User: The target is the Holliday junction resolvase RecU, from Bacillota.

Target sequence: MRIGQANRGRVLEEWINWANNQYRAKGIAFVKKFPTPIKPLKIKGSRIEGFFEEKSALDYIGVYKGIPIAFDAKETREIDKFPLKNIQDHQIDFMEQWTKNGGQAFLIISFVKLDKIYRLNYKTIKDYWETWQKNRGRPGFASIPMLEFERSATLVEPRNGIVLDYLCGV

Starting minibinder: EKPFRFSERDLRAIMAIYRILKNYLDGLDLSDEDRRAFSRALLDAFRRFLPDSDFSPEMKEALEDYFRSL

Here is the predicted structure of the unmutated complex.
Amino acid sequence: MRIGQANRGRVLEEWINWANNQYRAKGIAFVKKFPTPIKPLKIKGSRIEGFFEEKSALDYIGVYKGIPIAFDAKETREIDKFPLKNIQDHQIDFMEQWTKNGGQAFLIISFVKLDKIYRLNYKTIKDYWETWQKNRGRPGFASIPMLEFERSATLVEPRNGIVLDYLCGV
Amino acid sequence: EKPFRFSERDLRAIMAIYRILKNYLDGLDLSDEDRRAFSRALLDAFRRFLPDSDFSPEMKEALEDYFRSL
């Protein structure tokens, strides 16, 4: 299915929410938005306000075939790279902790001009992120090239009655 | 309408998710008072995340026993 042409104006989040409902209805996976913990912005007196803000580290958590999964949805208008600046430090920290504890973490990335959506695992993201941090100030390290997506990411397509089968191959 | 049928391994994964979130919270540099408040808030949020209608009565009891043991 060519999502961008058939449903112009829909955001990636709407497609993911639709897929999540289908996964649940078909008994495949349980995935929902969750306000994952982030660093507190402000603590006032003995009460903690805003600890679980709407903007969490990753938007989605769930279970798939007994596997804890966590992910975020990203979009870019670039056609040949995904800028690493689109990922926040606390998102990296959370994905690191998630995977160290036996879960799987990834990003769902829409290249909107190409009408292509990829799942990219944290392992690859980590490699590029660390290289970028080690080479701060030097050009050529601040993005993940499209060739990497073609080489190691999973192209996300409609499959098995799911409008956006982002769990295929997990 | 139809509840998702959690398997036993799914239930273990749900408990593992809570443990991961709690470990992440415990790794933050917080006072004892703030840690207690955040831990309570985390448990409350995680319980709201869980779909009561999707669990069998047996699984609901197992989850309540787990949370009670914490």

Reply: All structures and binding effects discussed here are computed predictions, not laboratory measurements.

User: The first step puts valine in place of Ile20 and phenylalanine in place of Leu21, in binder helix 1. Ile20 touches target Trp98 and Asn101; Leu21 touches Phe34 and Phe94. Would binding get stronger?

Reply: No, it is predicted to weaken sharply. Both keep their partners, with Val20 adding target Phe94 and Phe21 adding Ile61, but binder Ala41 loses target Phe52. The larger ring may nudge the helices out of position.

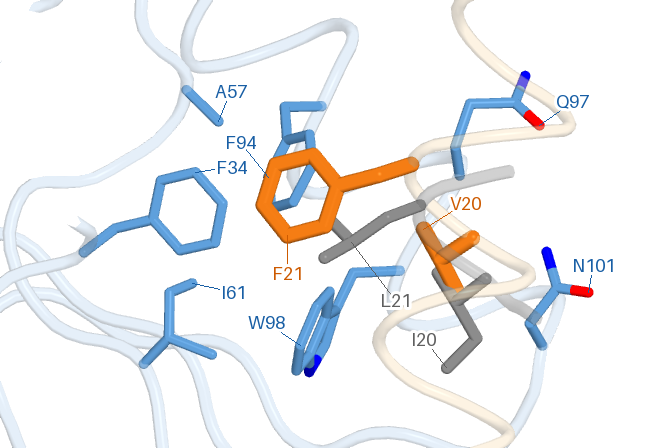
Val20 and Phe21 near target Phe34, Ile61, Phe94 and Trp98, with old side chains gray, new ones orange and target residues blue. Dashes in these pictures mark polar contacts in a single prediction; the discussion ignores those that don't recur across predictions.

User: Say we engineer methionine in place of Phe4, leucine in place of Ile14 and lysine in place of Pro51. Loop residue Phe4 covers target Arg24 and Gly27 through Phe30, Ile14 grazes Val63, and Pro51 touches Phe30. Gain, loss or no real change?

Reply: A predicted loss. Leu14 rests against target Val63, but Met4 keeps only Gly27, adding a backbone hydrogen bond, and Lys51 has no lasting partner. Thinner coverage of target Phe30 may be the cost.

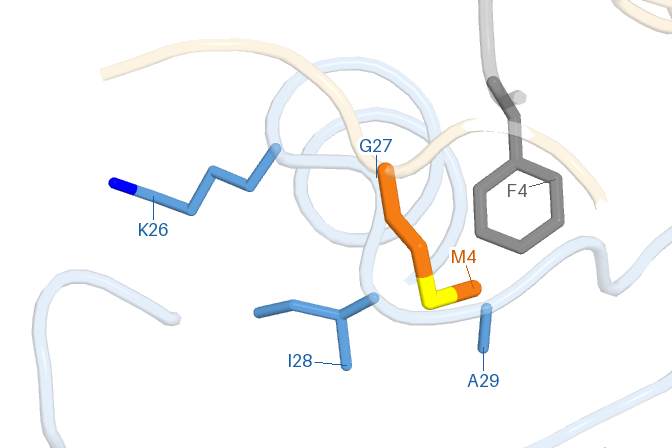
Methionine replacing Phe4 near target Gly27, Ile28 and Ala29, with the old binder overlaid on the new pose.

User: Next come tyrosine in place of Ala13, which nestles against target Val63, Gly66 and Pro68, and tryptophan in place of Phe38, which touches Pro40, Ile48 and Phe51 from helix 2. Does this variant gain or lose affinity against the running best?

Reply: It loses much of its predicted affinity, and no reliable pose emerges. Crowding is plausible, since both side chains grow.

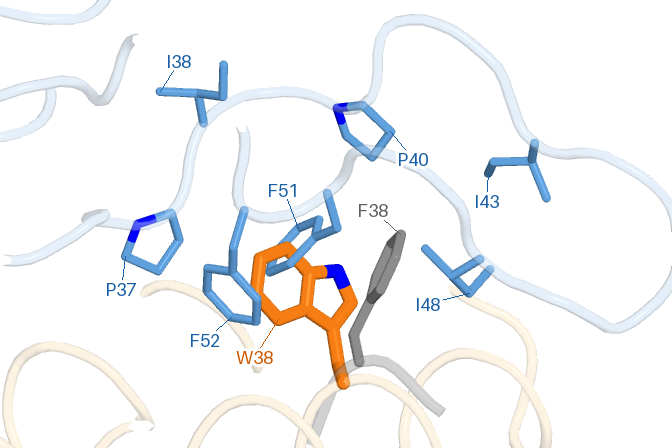
Tryptophan replacing Phe38 near target Pro40, Ile48 and Phe51, overlaid on the earlier pose.

User: Tyr24 touches target Pro37, Phe94 and Gln97. Phe49, in helix 2, lies against Phe30, Lys32, Phe34 and Ile61, its backbone hydrogen-bonding to Lys32. Would glutamine in place of Tyr24 and proline in place of Phe49 strengthen binding?

Reply: No, modelled binding falls steeply and the binder shifts. Gln24 retains only target Phe94, while Pro49 makes just a backbone hydrogen bond to Arg24. Removing both rings probably strips away important hydrophobic packing.

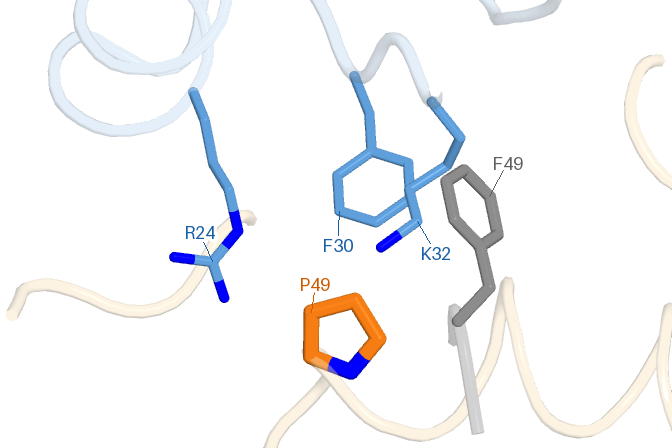
Proline replacing Phe49 near target Arg24, Phe30 and Lys32, with the old binder overlaid.

User: Say we use asparagine in place of Phe4 and tyrosine in place of Phe49, the two rings meeting target Phe30. Gain, loss or no change?

Reply: A large predicted loss. The binder moves, and neither new residue holds a contact. Added polarity may suit this greasy patch poorly.

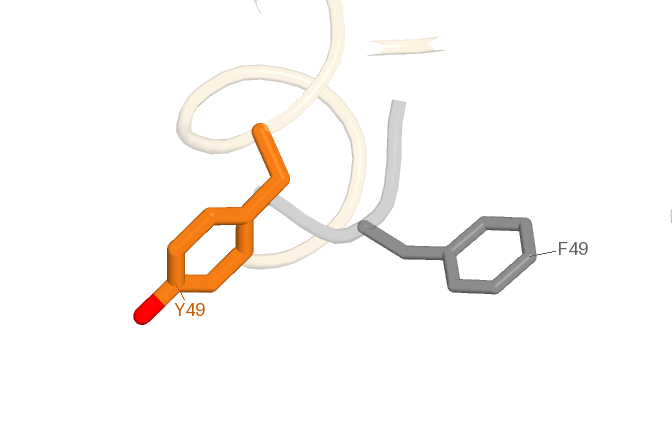
Tyrosine replacing Phe49, with the old binder overlaid and no target residue near enough to draw.

User: Now take phenylalanine in place of Ala16, alanine in place of Leu42, and again tyrosine in place of Phe49. Ala16 skims target Pro68; Leu42 and Phe49 share Phe34. Is affinity gained or lost?

Reply: Predicted affinity drops heavily. In a shifted pose, Phe16 reaches target Pro68, Trp98, Asn101 and Gly103, but Ala42 and Tyr49 lose touch. Those new contacts apparently cannot compensate for loosening helix 2.

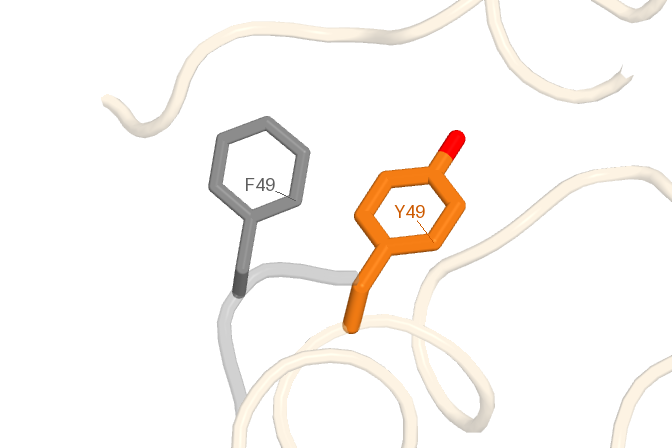
Tyrosine replacing Phe49, with the old binder overlaid and no target residue within drawing range.

User: In helix 2, Phe38 meets target Pro40, Ile48 and Phe51, while Leu42 and Phe46 meet Phe34. With tryptophan in place of Phe38, lysine in place of Leu42 and leucine in place of Phe46, would binding strengthen?

Reply: No, it is expected to weaken greatly. The pose changes, Trp38 moves to target Pro37 and Ile38, and Lys42 and Leu46 disengage. A charge probably fits badly beside target Phe34.

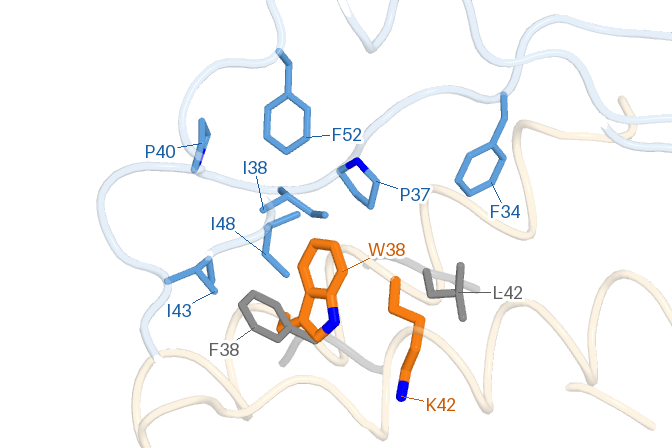
Trp38 and Lys42 with target Phe34, Pro37, Ile38 and Pro40.

User: Say we put isoleucine in place of Ala13, against target Val63, Gly66 and Pro68, and isoleucine in place of Leu42, against Phe34. Gain or loss?

Reply: A large computed loss, without a trustworthy pose. As with tyrosine, position 13 may lack room, though neither replacement there comes alone.

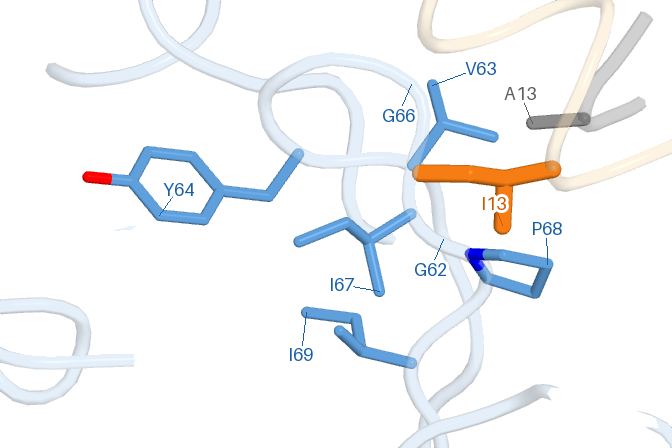
Isoleucine replacing Ala13 near target Val63, Gly66 and Pro68, overlaid on the earlier pose.

User: In helix 1, Arg9 touches target Lys65 and Gly66, Asp10 touches Val63 and hydrogen-bonds to Gly66's backbone, and Leu25 brushes Phe51. How does affinity fare with tyrosine in place of Arg9, leucine in place of Asp10 and isoleucine in place of Leu25?

Reply: It falls far in the prediction. Tyr9 keeps only target Gly66, Leu10 and Ile25 hold nothing, and binder Phe4 loses much of its footing. Leucine's side chain cannot hydrogen-bond, which may release this end of the helix.

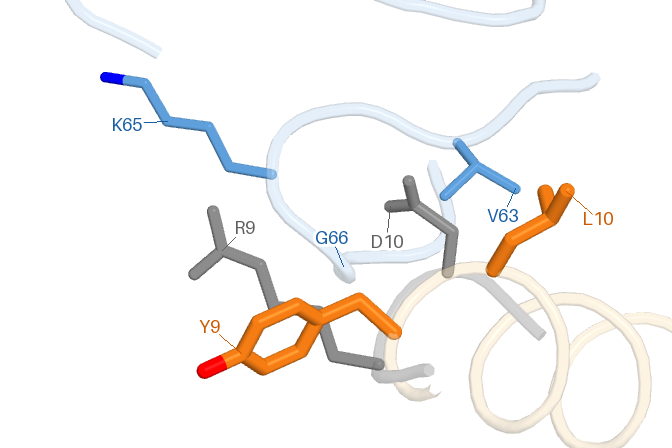
Tyr9 and Leu10 with target Val63, Lys65 and Gly66.

User: Phe4 spans target Arg24 and Gly27 through Phe30, and Leu25 only brushes Phe51. Would methionine in place of Phe4 and tyrosine in place of Leu25 strengthen binding?

Reply: Yes, predicted binding gets stronger, and this becomes the running best. Met4 touches target Gly27, Ala29 and Phe30, and Tyr25 hydrogen-bonds to Ala57's backbone. Binder Tyr24 also bonds to target His90's backbone, and binder Leu28 reaches target Lys55. Tyrosine's reach and hydroxyl may anchor this region, though its effect is not isolated.

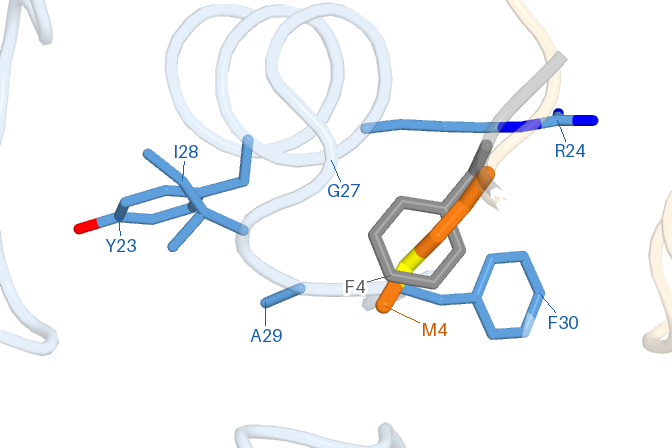
Methionine replacing Phe4 near target Gly27, Ala29 and Phe30.

User: Keeping those, say we add lysine in place of Pro3, threonine in place of Ile20 and arginine in place of Ala45. Pro3 grazes target Arg24, Ile20 touches Trp98 and Asn101, and Ala45 now touches Phe34, Pro35 and Pro37. Gain or loss?

Reply: A predicted gain, so all three join the running best. Thr20 stays against target Trp98 and hydrogen-bonds to Asn101, while Lys3 and Arg45 only skim the surface. Threonine may suit this half-polar site by offering both a methyl and a hydroxyl, but the credit cannot be divided.

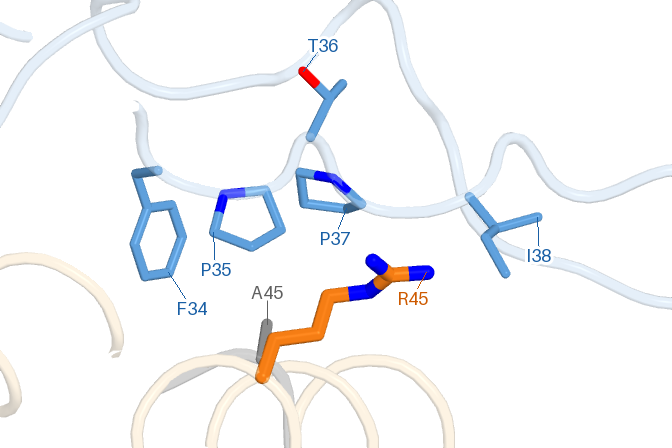
Arginine replacing Ala45 beside target Pro35, Thr36 and Ile38.

User: Next are isoleucine in place of Phe6, threonine in place of Ile17 and arginine in place of Glu61. Loop residue Phe6 touches target Phe30, Ile17 touches Pro68 and Trp98, and Glu61, in helix 3, has no regular partner. Is affinity gained or lost?

Reply: Much is lost in the model, and the pose is uncertain. Shrinking two hydrophobic contact residues is a plausible cause.

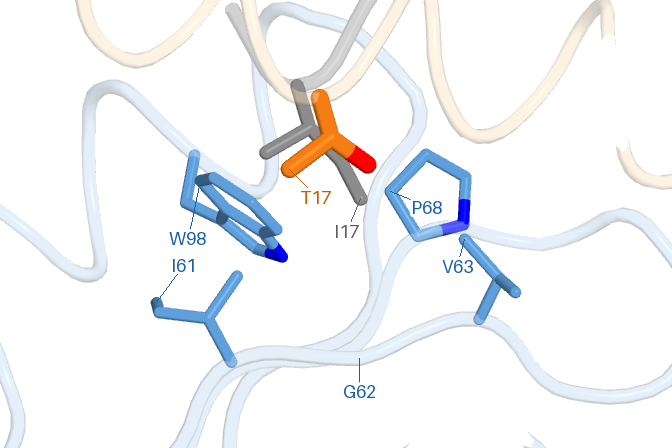
Threonine replacing Ile17 near target Pro68 and Trp98.

User: Ala41 touches target Phe51, and Phe49 now contacts Phe30, Lys32, Phe34, Pro35 and Ile61. Would leucine in place of Ala41 and isoleucine in place of Phe49 tighten binding?

Reply: No, predicted binding is far weaker. The binder shifts, Leu41 merely grazes target Pro37, and Ile49 keeps only Phe30 and Phe34. Hydrophobicity alone seems insufficient at position 49; shape probably matters too.

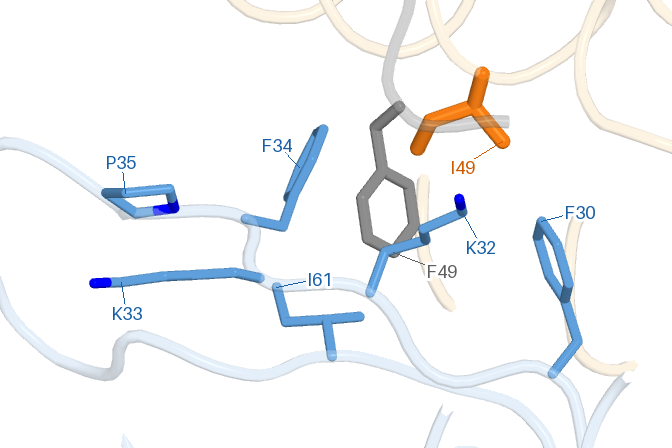
Isoleucine replacing Phe49 near target Phe30, Lys32 and Phe34.

User: Say we put arginine in place of Tyr24, which bonds to target His90 and touches Asp93, Phe94 and Gln97, and methionine in place of Leu28, a loop residue against Lys55. Gain or loss?

Reply: A large predicted loss, with no dependable pose. Arginine, like glutamine earlier, may be a poor substitute for a ring against target Phe94.

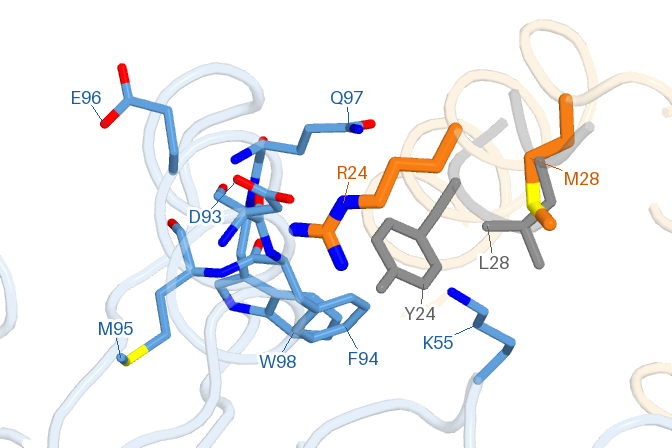
Arg24 and Met28 near target Lys55, Asp93, Phe94 and Gln97, overlaid on the earlier pose.

User: Consider leucine in place of Glu1, glutamate in place of Arg9 and histidine in place of Arg45. Glu1 is free, Arg9 now hydrogen-bonds to target Lys65's backbone and touches Gly66, and Arg45 skims Pro35, Thr36 and Ile38. Does affinity rise or fall?

Reply: Computed affinity falls sharply. Leu1 stays free, His45 touches target Pro35, and Glu9 only brushes Gly66. Binder Phe49 also loses its bond to target Lys32. Glutamate cannot donate a hydrogen bond as arginine does, which may contribute.

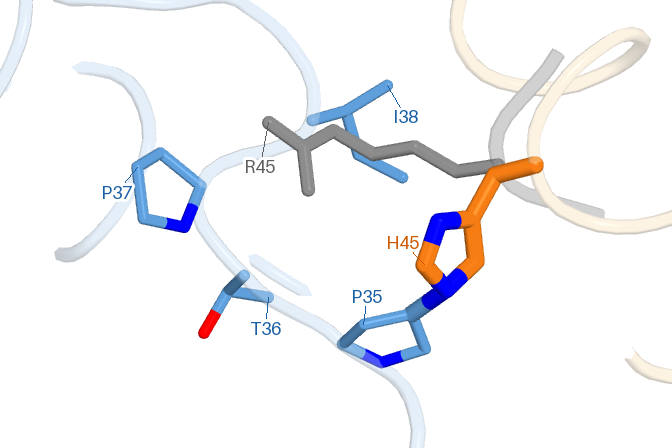
Histidine replacing Arg45 near target Pro35, Thr36 and Ile38.

User: Met4 lies along target Gly27, Ile28 and Ala29, and Ala41 against Phe51. Would lysine in place of Met4 and glutamate in place of Ala41 strengthen binding?

Reply: No, it is expected to weaken substantially. Neither keeps a contact, and binder Phe38 loses target Phe51. Both patches are nonpolar and probably accommodate charges poorly.

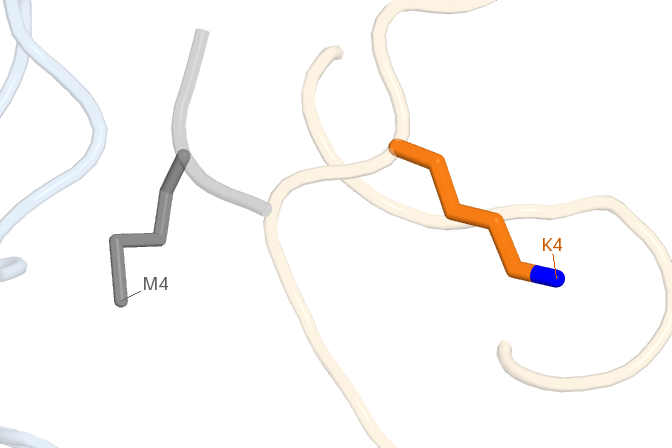
Lysine replacing Met4, with the old binder overlaid and no target residue near enough to draw.

User: Say we engineer lysine in place of Glu33, unengaged in helix 2, and phenylalanine in place of Pro51, a loop residue against target Phe30. Gain or loss?

Reply: A predicted loss. Neither finds a stable partner, and binder Asp54 loses its salt bridge to target Arg24. Proline's rigidity may hold this loop in position.

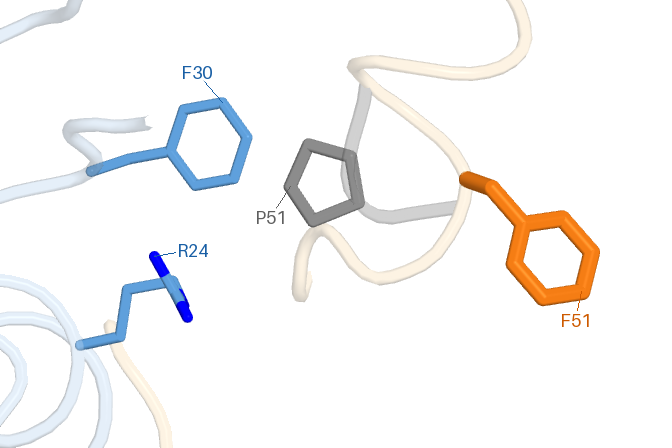
Phenylalanine replacing Pro51 near target Arg24 and Phe30.

User: Which design is best overall?

Reply: The one carrying Lys3, Met4, Thr20, Tyr25 and Arg45. It is predicted to bind far better than the starting design, with a confidently modelled interface.

Final sequence: EKKMRFSERDLRAIMAIYRTLKNYYDGLDLSDEDRRAFSRALLDRFRRFLPDSDFSPEMKEALEDYFRSL

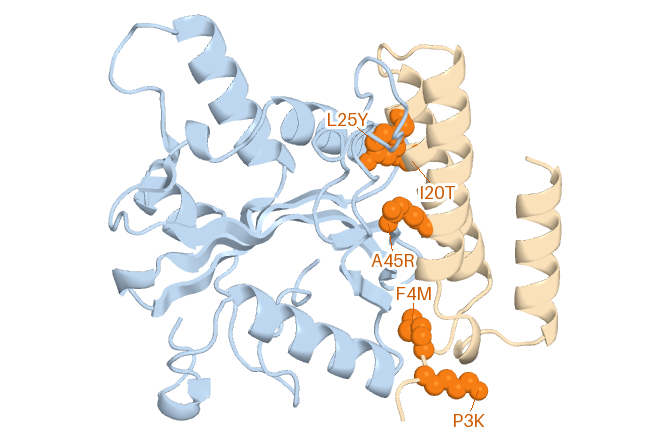
The final complex, with the target pale blue, the binder pale orange and changed side chains as orange spheres.

User: What does this target want from a binder?

Reply: The predictions favor a hydrophobic center with polar anchors around it, though every step changes several residues, so individual preferences are inferences.

On helix 2, they favor Phe49 against target Phe30, Phe34 and Ile61, Leu42 and Phe46 against Phe34, and Phe38 with a small Ala41 beside Phe51. On helix 1, they favor a small Ala13 against target Val63 and Pro68, aliphatic Ile17 against Trp98, and aliphatic Leu21 against Phe34 and Phe94. Met4, Phe6 and Pro51 supply nonpolar cover from the loops.

The favored hydrogen bonds run from binder Arg9 and Asp10 to the backbone of target Lys65 and Gly66, from Thr20 to Asn101, and from Tyr24 and Tyr25 to the backbone of His90 and Ala57. Binder Asp54 adds a salt bridge to target Arg24.

The predictions argue against bulk at binder positions 13 and 38, charges at 4, 41 and 42, removing the ring at 24, and replacing Phe49 or Pro51.